# Minibinder variants against a DUF559 domain-containing protein

The target is a DUF559 domain-containing protein from a Cloacimonadota bacterium.

Target sequence: MKYEKVSILSITKICRELRKNSTPSEKVFWEKVRAHRFMGLKFKRQEPIIFEYDNSKHFFVADFLCLNNKLIIEVDGKIHDYQKNHDKIRDNILTTLGYEVIRIKNEEVLNDVNLVMIKLKKKIDEMGKPCLSPTLSMERE

Starting binder sequence: SQAERDKARFDEALGLQNEFSSLLSKRKNPNQDPEIYAVAKKIYDLAHAIKDPDQKRYVLKRLYDIAGYAGYSPIFDLVDQ

This is the structural model for those sequences.
């Protein structure tokens, strides 16, 4: 109990620091999703994902988390190739925990955030649909 | 120039983050290893010296992801100072 409470408070401080140091692309994206502005969905930014592995507490901090459907959105910078292996491991763990991870490039957000939101809406709509209804699967789209 | 100083700090931090990750995977008692803490602190200090917000944020985020992935709890002592 006491050990876990201290750890949670410290993770919260990390998340606050990250929010204070938001990048321009993160600020642009946040303005589109905050306060239920996008599809009525609840987004949080710099949200901790806490999990247990090998009897220890571990965490990642998600750039953006949609609480309604366990969707994580990562807005990635230009040094992406340097982090490729780490990103794969991170994403695999998050997927195992039941999250969907969507990666968006900084340039896409800065160049045309409205297009990003259109593509994201389409992706979210596809996530919420049954694979196919019996009628739809017989006719294909 | 400021951009050159930021680039130098950023590159140094990236190298230290590779060392940090490697030490965390190889050392038996990483949470009690003062060398690991010193590397983490140096990365933290470099990040806070960077003025460019994209570079600063990248270094901080990766530092915390590496620590969080490893279950490296002394990272909290660094942030709580």
């Amino acid at each position: 109990m006491k050990y876990e409470k201290v750890s949670i408070l410290s993770i919260t401080k990390i998340c606050r620091e990250l929010r204070k140091n938001s990048t321009p692309s993160e600020k642009v994206f946040w303005e589109k999703v905050r306060a239920h502005r996008f599809m009525g969905l609840k987004f949080k930014r710099q949200e901790p994902i806490i999990f247990e592995y090998d009897n220890s507490k571990h965490f990642f901090v998600a750039d953006f988390l949609c609480l309604n459907n366990k969707l994580i959105i990562e807005v990635d910078g230009k040094i992406h190739d340097y982090q490729k292996n780490h990103d794969k491991i991170r994403d695999n763990i998050l997927t195992t925990l039941g999250y969907e991870v969507i990666r968006i490039k900084n340039e896409e957000v800065l160049n045309d955030v409205n297009l990003v939101m259109i593509k994201l809406k389409k992706k979210i709509d596809e996530m919420g649909k049954p694979c196919l209804s019996p009628t739809l699967s017989m006719e294909r789209e | 120039s400021q951009a050159e100083r930021d680039k130098a700090r950023f590159d140094e931090a990236l190298g230290l983050q590779n060392e940090f990750s490697s030490l965390l995977s190889k050392r038996k008692n990483p949470n009690q290893d003062p060398e690991i803490y010193a590397v983490a602190k140096k990365i933290y200090d470099l990040a806070h010296a960077i003025k460019d917000p994209d570079q600063k944020r990248y270094v901080l985020k990766r530092l915390y992801d590496i620590a969080g992935y490893a279950g490296y709890s002394p990272i909290f002592d660094l942030v709580d100072q």

All structures and outcomes here are computed predictions, and none has been tested by experiment.

## 1. Leu14Met + Asp65Glu + Gly68Asn

Predicted affinity is far lower than for the starting design, which remains the template. In binder helix 3, Gly68 makes a backbone-to-backbone hydrogen bond with target Phe59. Asn68 puts a side chain against target His58 and Phe59, and binder residues 69 and 71 lose their backbone bonds to His58. Crowding is a plausible cause, though the mutations are not separated. Nearby, Glu65 keeps the salt bridge to target Arg90, while Met14 in helix 1 shifts from target Tyr82 to Gln83.

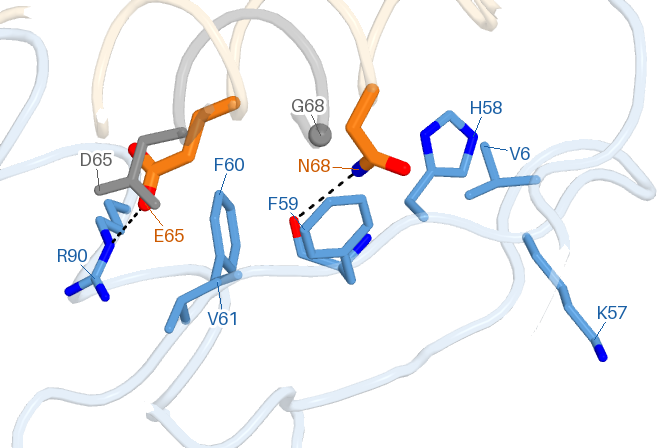
Asp65Glu and Gly68Asn near target His58, Phe59 and Arg90, with old side chains in gray, new ones in orange and target residues in blue. Throughout, dashed lines are the polar contacts of just the one model drawn; a bond that most other predictions lack is treated as absent in the text.

## 2. Tyr44Leu + Tyr64His + Phe76Tyr

This variant ranks lower than the template. Tyr64 in helix 3 lies against target Ile14, Glu17 and Leu18 and hydrogen bonds to Glu17. The smaller histidine retains only Ile14, which may account for the decline. Leu44 in helix 2 gives up a marginal contact with the same glutamate, and Tyr76 in helix 4 keeps the phenylalanine's main partners.

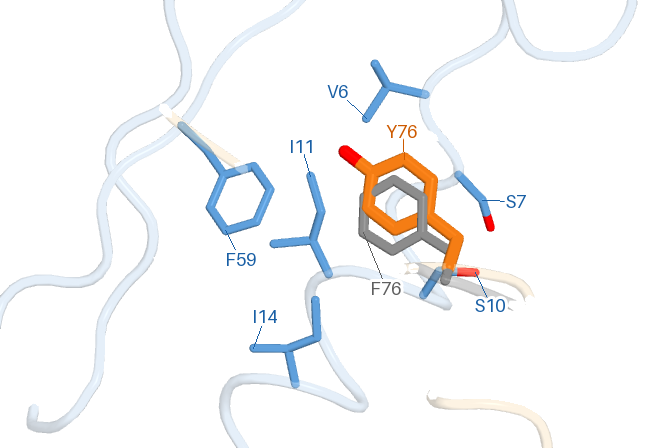
Phe76Tyr among target Ser10, Ile11, Ile14 and Phe59.

## 3. Ser1Gly + Ser21Ala + Gly71Ser

The variant is expected to be a stronger binder, and all three mutations enter the template. In the loop after helix 3, Gly71 offered a backbone hydrogen bond to target His58. Ser71 instead rests against His58 and bonds to the backbone of target Lys57, as a short polar side chain readily can. It is the likeliest contributor, since binder positions 1 and 21 make no lasting target contact, but it is not tested alone.

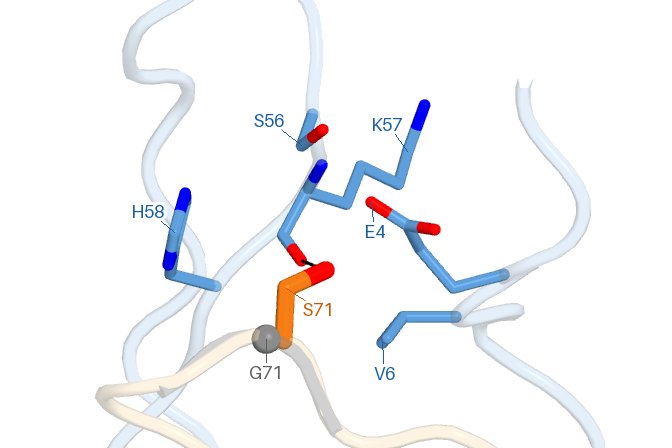
Gly71Ser beside target Lys57 and His58.

## 4. Asp54Arg + Ile66Pro + Ala70Phe

Together these helix 3 mutations are expected to hurt badly. Phe70 gains packing against target Tyr53, His58 and Ile93, while Arg54 stays as peripheral as the aspartate was. Pro66 loses only a faint contact with target His86, but proline lacks the amide hydrogen a helix needs and may distort this one. Consistent with that, binder Arg57 and Lys61 lose hydrogen bonds to target Asn21 and Gln46, respectively.

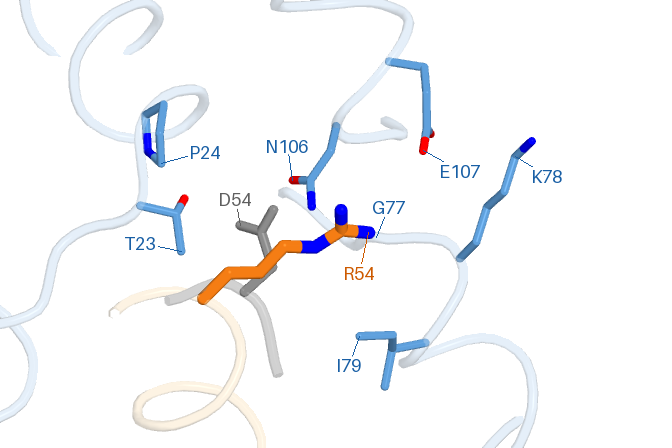
Asp54Arg near target Thr23, Lys78, Ile79 and Asn106.

## 5. Tyr69Phe + Phe76Tyr

Predicted affinity is lower with this pair. At the end of helix 3, Phe69 preserves the tyrosine's packing on target Phe60, Ile89 and Ile93. Tyr76 changes more, leaving target Val6 and Ile14 and picking up Ser7. An added hydroxyl may sit poorly among these largely nonpolar residues, although either mutation could be responsible.

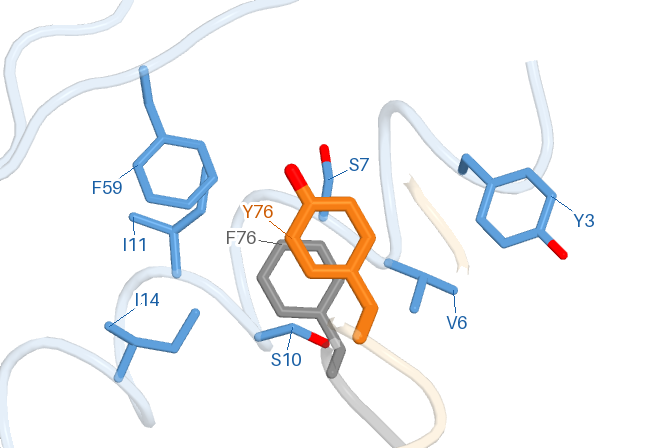
Phe76Tyr near target Val6, Ser7, Ile14 and Phe59.

## 6. Tyr69Phe + Ala70Gly

The template outranks this variant. Phe69 again keeps its packing and its backbone bond to target His58, and Gly70 only grazes His58, as alanine did. These contacts do not explain the result. Glycine may loosen the end of helix 3, and elsewhere binder Leu14 loses target Tyr82 and binder Phe76 loses target Val6.

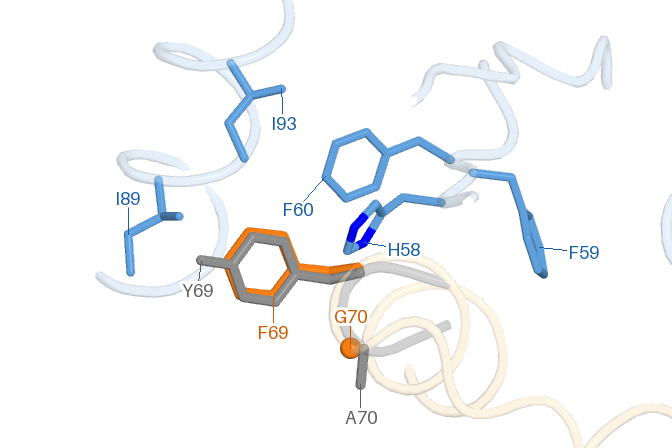
Tyr69Phe and Ala70Gly near target His58, Phe60, Ile89 and Ile93.

## 7. Gln55Ala + Arg57His

A weaker binder is expected from these helix 3 mutations. Arg57 forms a salt bridge with target Glu26 and bonds to the backbones of target Leu18 and Asn21. The shorter, mostly neutral histidine keeps the Asn21 bond and packs in the same place, but loses the Leu18 bond and has a hydrogen bond to Glu26 in place of the salt bridge. Reduced polar contact may be the cost. Ala55 removes only a glancing touch on target Ile79.

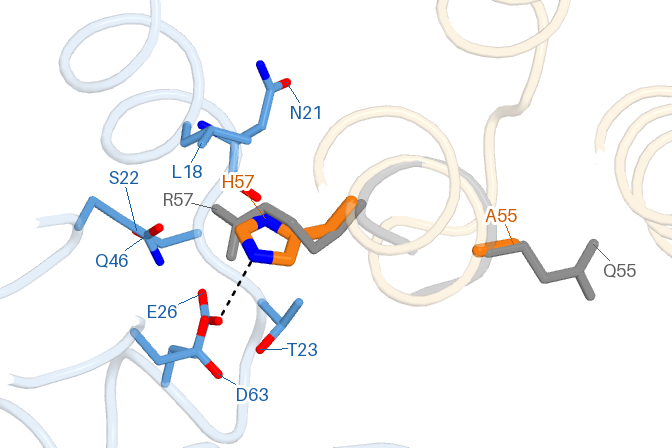
Arg57His and Gln55Ala, with target Leu18, Asn21, Thr23 and Glu26.

## 8. Gln32Met + Gln55Val + Gly68Met

This variant ranks far lower. No reliable binding arrangement is predicted, so its new contacts cannot be read. In the template, loop residue Gln32 and helix 3 residue Gln55 hardly meet the target, whereas Gly68 bonds directly to the backbone of target Phe59. As in variant 1, a side chain at position 68 is the main suspect.

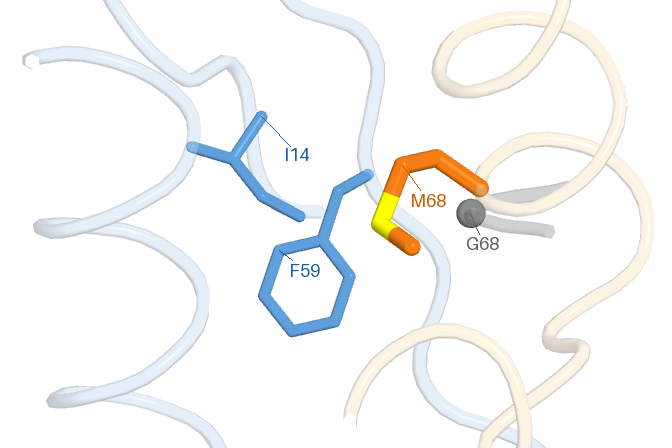
Gly68Met near target Ile14 and Phe59.

## 9. Asn29Gly + Arg62Ile

Predicted affinity is essentially unchanged, and the template is kept. Arg62 in helix 3 packs against and hydrogen bonds to target Gln83, while isoleucine only brushes Gln83 and His86. Binder position 29, in a loop, has no stable target contact either way. The arginine's bond therefore seems dispensable, although binder Lys61 may compensate by trading its bond to target Gln46 for a salt bridge with Glu74.

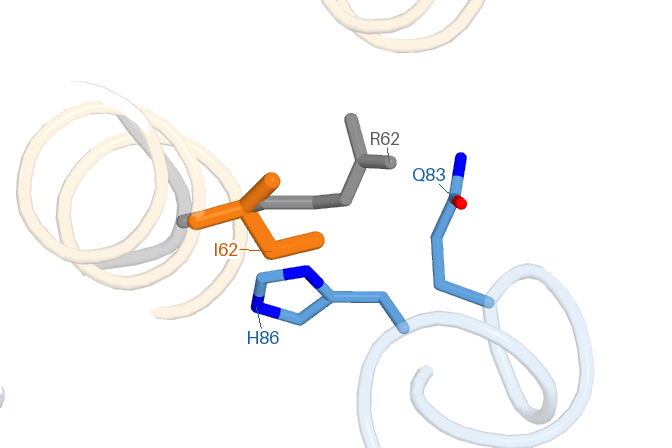
Arg62Ile beside target Gln83 and His86.

## 10. Gly68Asn + Val79Trp

These mutations are expected to hurt severely. The complex again cannot be modelled with confidence. Val79 in helix 4 had packed against target Lys13 and Ile14, where tryptophan may be too bulky. However, every variant replacing binder Gly68 has fallen sharply, suggesting that the close approach to target Phe59 leaves little room for a side chain.

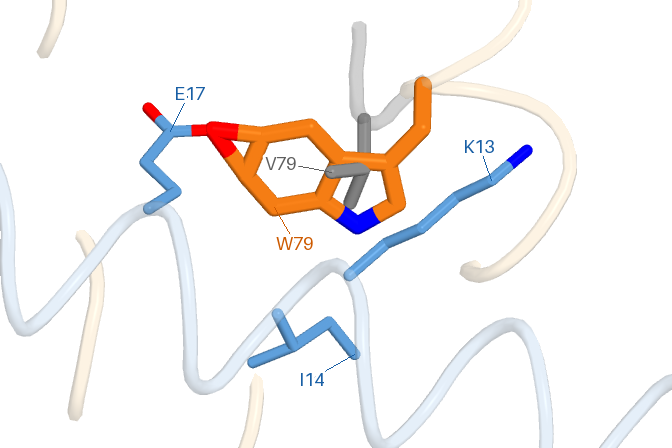
Val79Trp near target Lys13, Ile14 and Glu17.

## 11. Arg57Tyr + Lys61Leu + Phe76Tyr

The combination lowers predicted affinity. In helix 3, Tyr57 replaces the arginine's salt bridge and backbone bonds with hydrogen bonds to target Glu26, Gln46 and Asp63. Leu61 retains packing on target Leu18 but loses the lysine's salt bridge to Asp63 and its bonds to Gln46 and the Val61 backbone. Removing that charge beside an acidic residue is plausibly costly, though Tyr76 also loses target Val6.

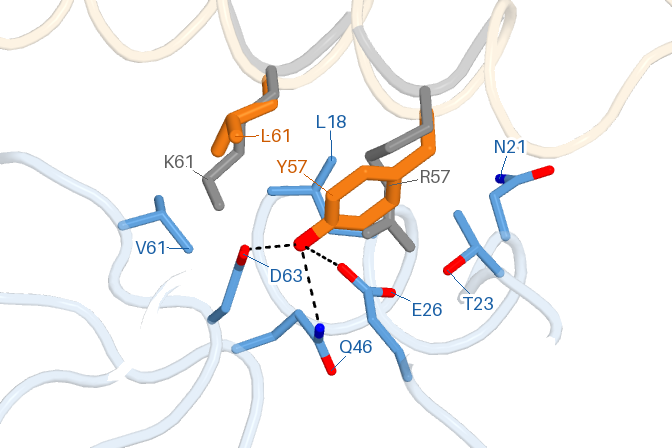
Arg57Tyr and Lys61Leu near target Glu26, Gln46, Val61 and Asp63.

## 12. Asp65Asn + Tyr69Phe + Ser71Ala

This variant ranks about level with the template and is not carried forward. Asn65 keeps its bond to the backbone of target Val61 but loses the salt bridge to target Arg90, and Ala71 loses the bond to target Lys57. Phe69 exchanges target Ile89 for Phe51, Arg90 and Leu94 and adds a backbone bond to Phe59. Broader packing may offset the polar losses, so neither lost interaction appears essential in this setting.

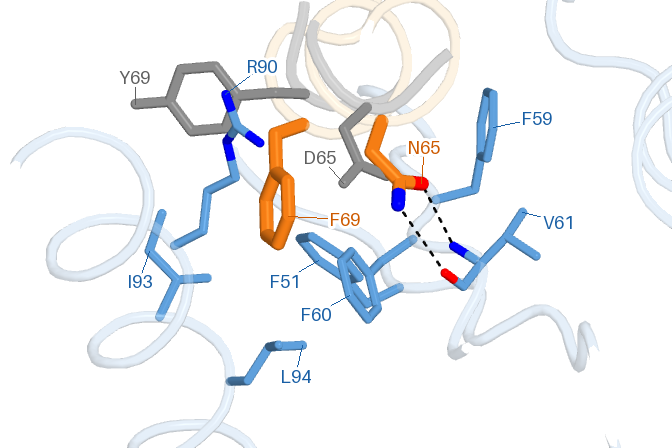
Tyr69Phe and Asp65Asn among target Phe51, Phe60, Arg90 and Leu94.

## 13. Leu14Phe + Ser71Val + Ser73Arg

Binding is predicted to be weaker. Val71 packs on target Ser56 and His58 but cannot make the serine's bond to Lys57. At the start of helix 4, Arg73 keeps a bond to the backbone of target Lys5 and also reaches Tyr3, Val6 and Lys57, while Phe14 adds target Gln83. The added contacts do not explain the decline. Valine's branching or arginine's charge near target lysines could be unfavorable.

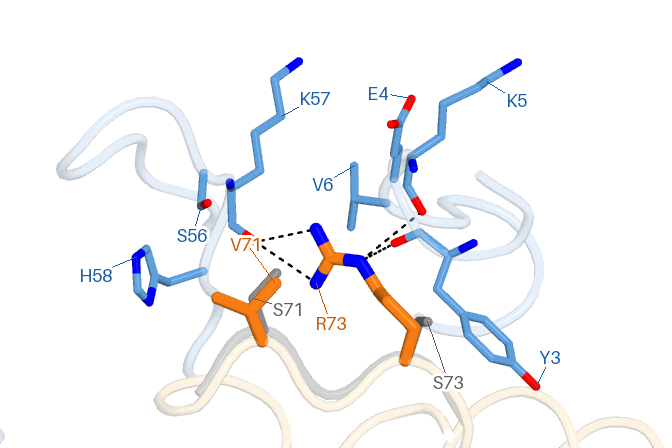
Ser73Arg and Ser71Val near target Tyr3, Lys5, Lys57 and His58.

## 14. Phe10Trp + Tyr58Met

The pair ranks lower than the template. Tyr58 in helix 3 spreads its ring across target Ile79, His80 and Gln83, whereas methionine contacts Gly77 and Ile79. Trp10 in helix 1 meets Ile79 just as phenylalanine did. Losing the broad aromatic face at binder position 58 is the more apparent explanation, though it is not isolated.

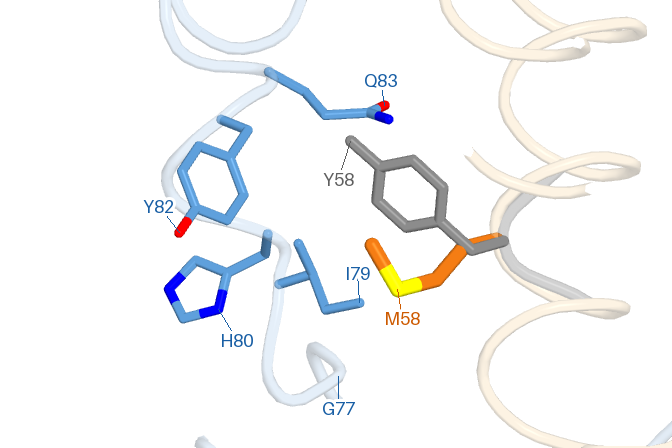
Tyr58Met near target Gly77, Ile79, His80 and Gln83.

## 15. Arg57Tyr + Ser73Pro

Predicted affinity is higher, and this variant becomes the template. Tyr57 packs on target Leu18, Thr23 and Glu26 and hydrogen bonds to Glu26, Gln46 and Asp63. Unlike in variant 11, binder Lys61 is retained, and it adds a salt bridge to target Glu74 while releasing Gln46. Pro73 gives up the serine's bond to target Lys5 but packs along Tyr3 through Val6. Proline is generally well tolerated at the start of a helix, as here. Either mutation, or both, may supply the gain.

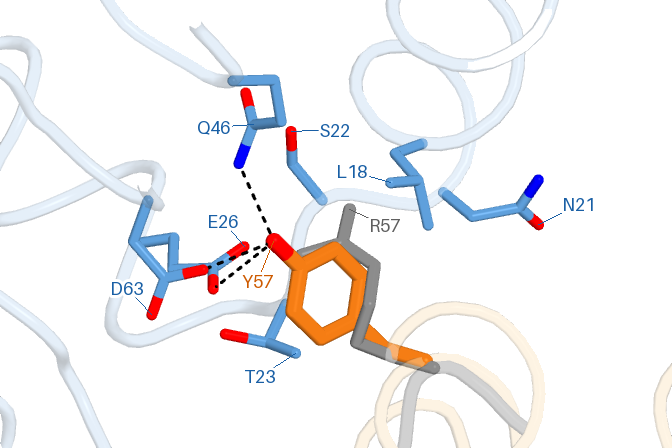
Arg57Tyr among target Leu18, Thr23, Glu26, Gln46 and Asp63.

## 16. Gln32Asn + Lys61Met + Phe76Tyr

This variant is expected to bind more weakly than the new template. Met61 packs on target Leu18 and Val61 but forfeits the salt bridges to Asp63 and Glu74 and the bond to the Val61 backbone. Tyr76 trades target Tyr3 for Ser7, and binder position 32 remains out of steady contact. The lost charge is a likely cause, but both Lys61 replacements come with Phe76Tyr, so their effects cannot be separated.

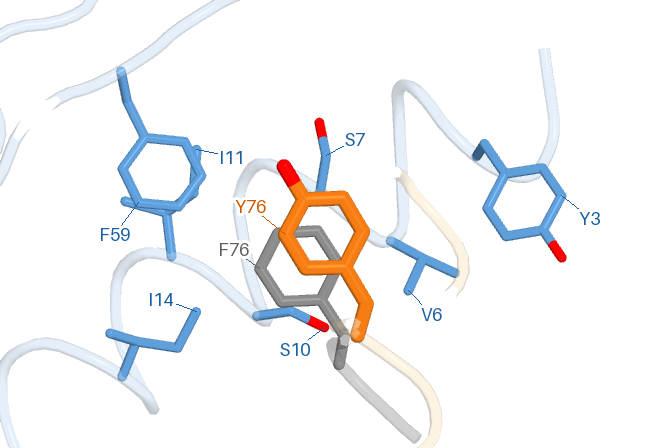
Phe76Tyr near target Tyr3, Ser7, Ile11 and Phe59.

## The best design and what the target favors

Variant 15 is the best overall and ranks far higher than the starting design, with a confidently predicted interface. It carries Ser1Gly + Ser21Ala + Arg57Tyr + Gly71Ser + Ser73Pro.

Final binder sequence: GQAERDKARFDEALGLQNEFASLLSKRKNPNQDPEIYAVAKKIYDLAHAIKDPDQKYYVLKRLYDIAGYASYPPIFDLVDQ

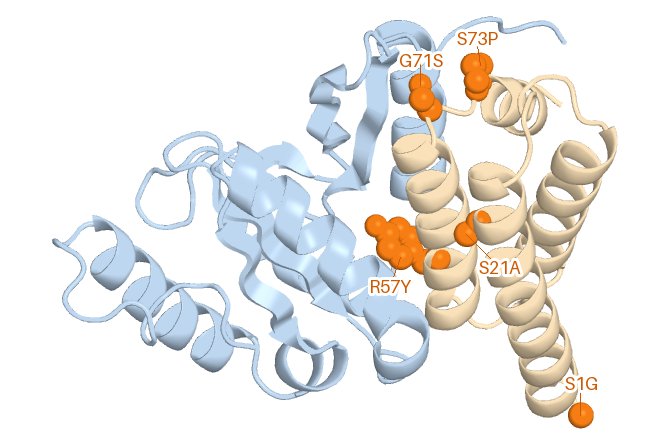
The final complex, with the target in pale blue, the binder in pale orange and side chains that differ from the start as orange spheres.

The predictions favor an interface carried by binder helix 3, with the preferences inferred from mutations made in groups. Position 57 suits a tyrosine that can both pack and hydrogen bond near target Glu26, Gln46 and Asp63, alongside a positively charged Lys61 facing Asp63 and Glu74. Large aromatics suit position 58 against target Ile79 and Gln83, position 64 against Ile14, Glu17 and Leu18, and position 69 against Phe60 and Ile93. Glycine at 68 lets the binder backbone meet that of target Phe59.

Beyond that helix, the predictions favor a small residue such as serine at 71, proline at 73 against the target's N-terminal segment, and phenylalanine at 76 against target Ile11, Ile14 and Phe59. Arg62 and the charge on Asp65 appear more negotiable.

The clearest thing to avoid is a side chain at binder position 68. The predictions also argue against proline within helix 3, nonpolar replacements for Lys61, smaller residues at 58 or 64, and tyrosine at 76, which appears only in variants that rank lower.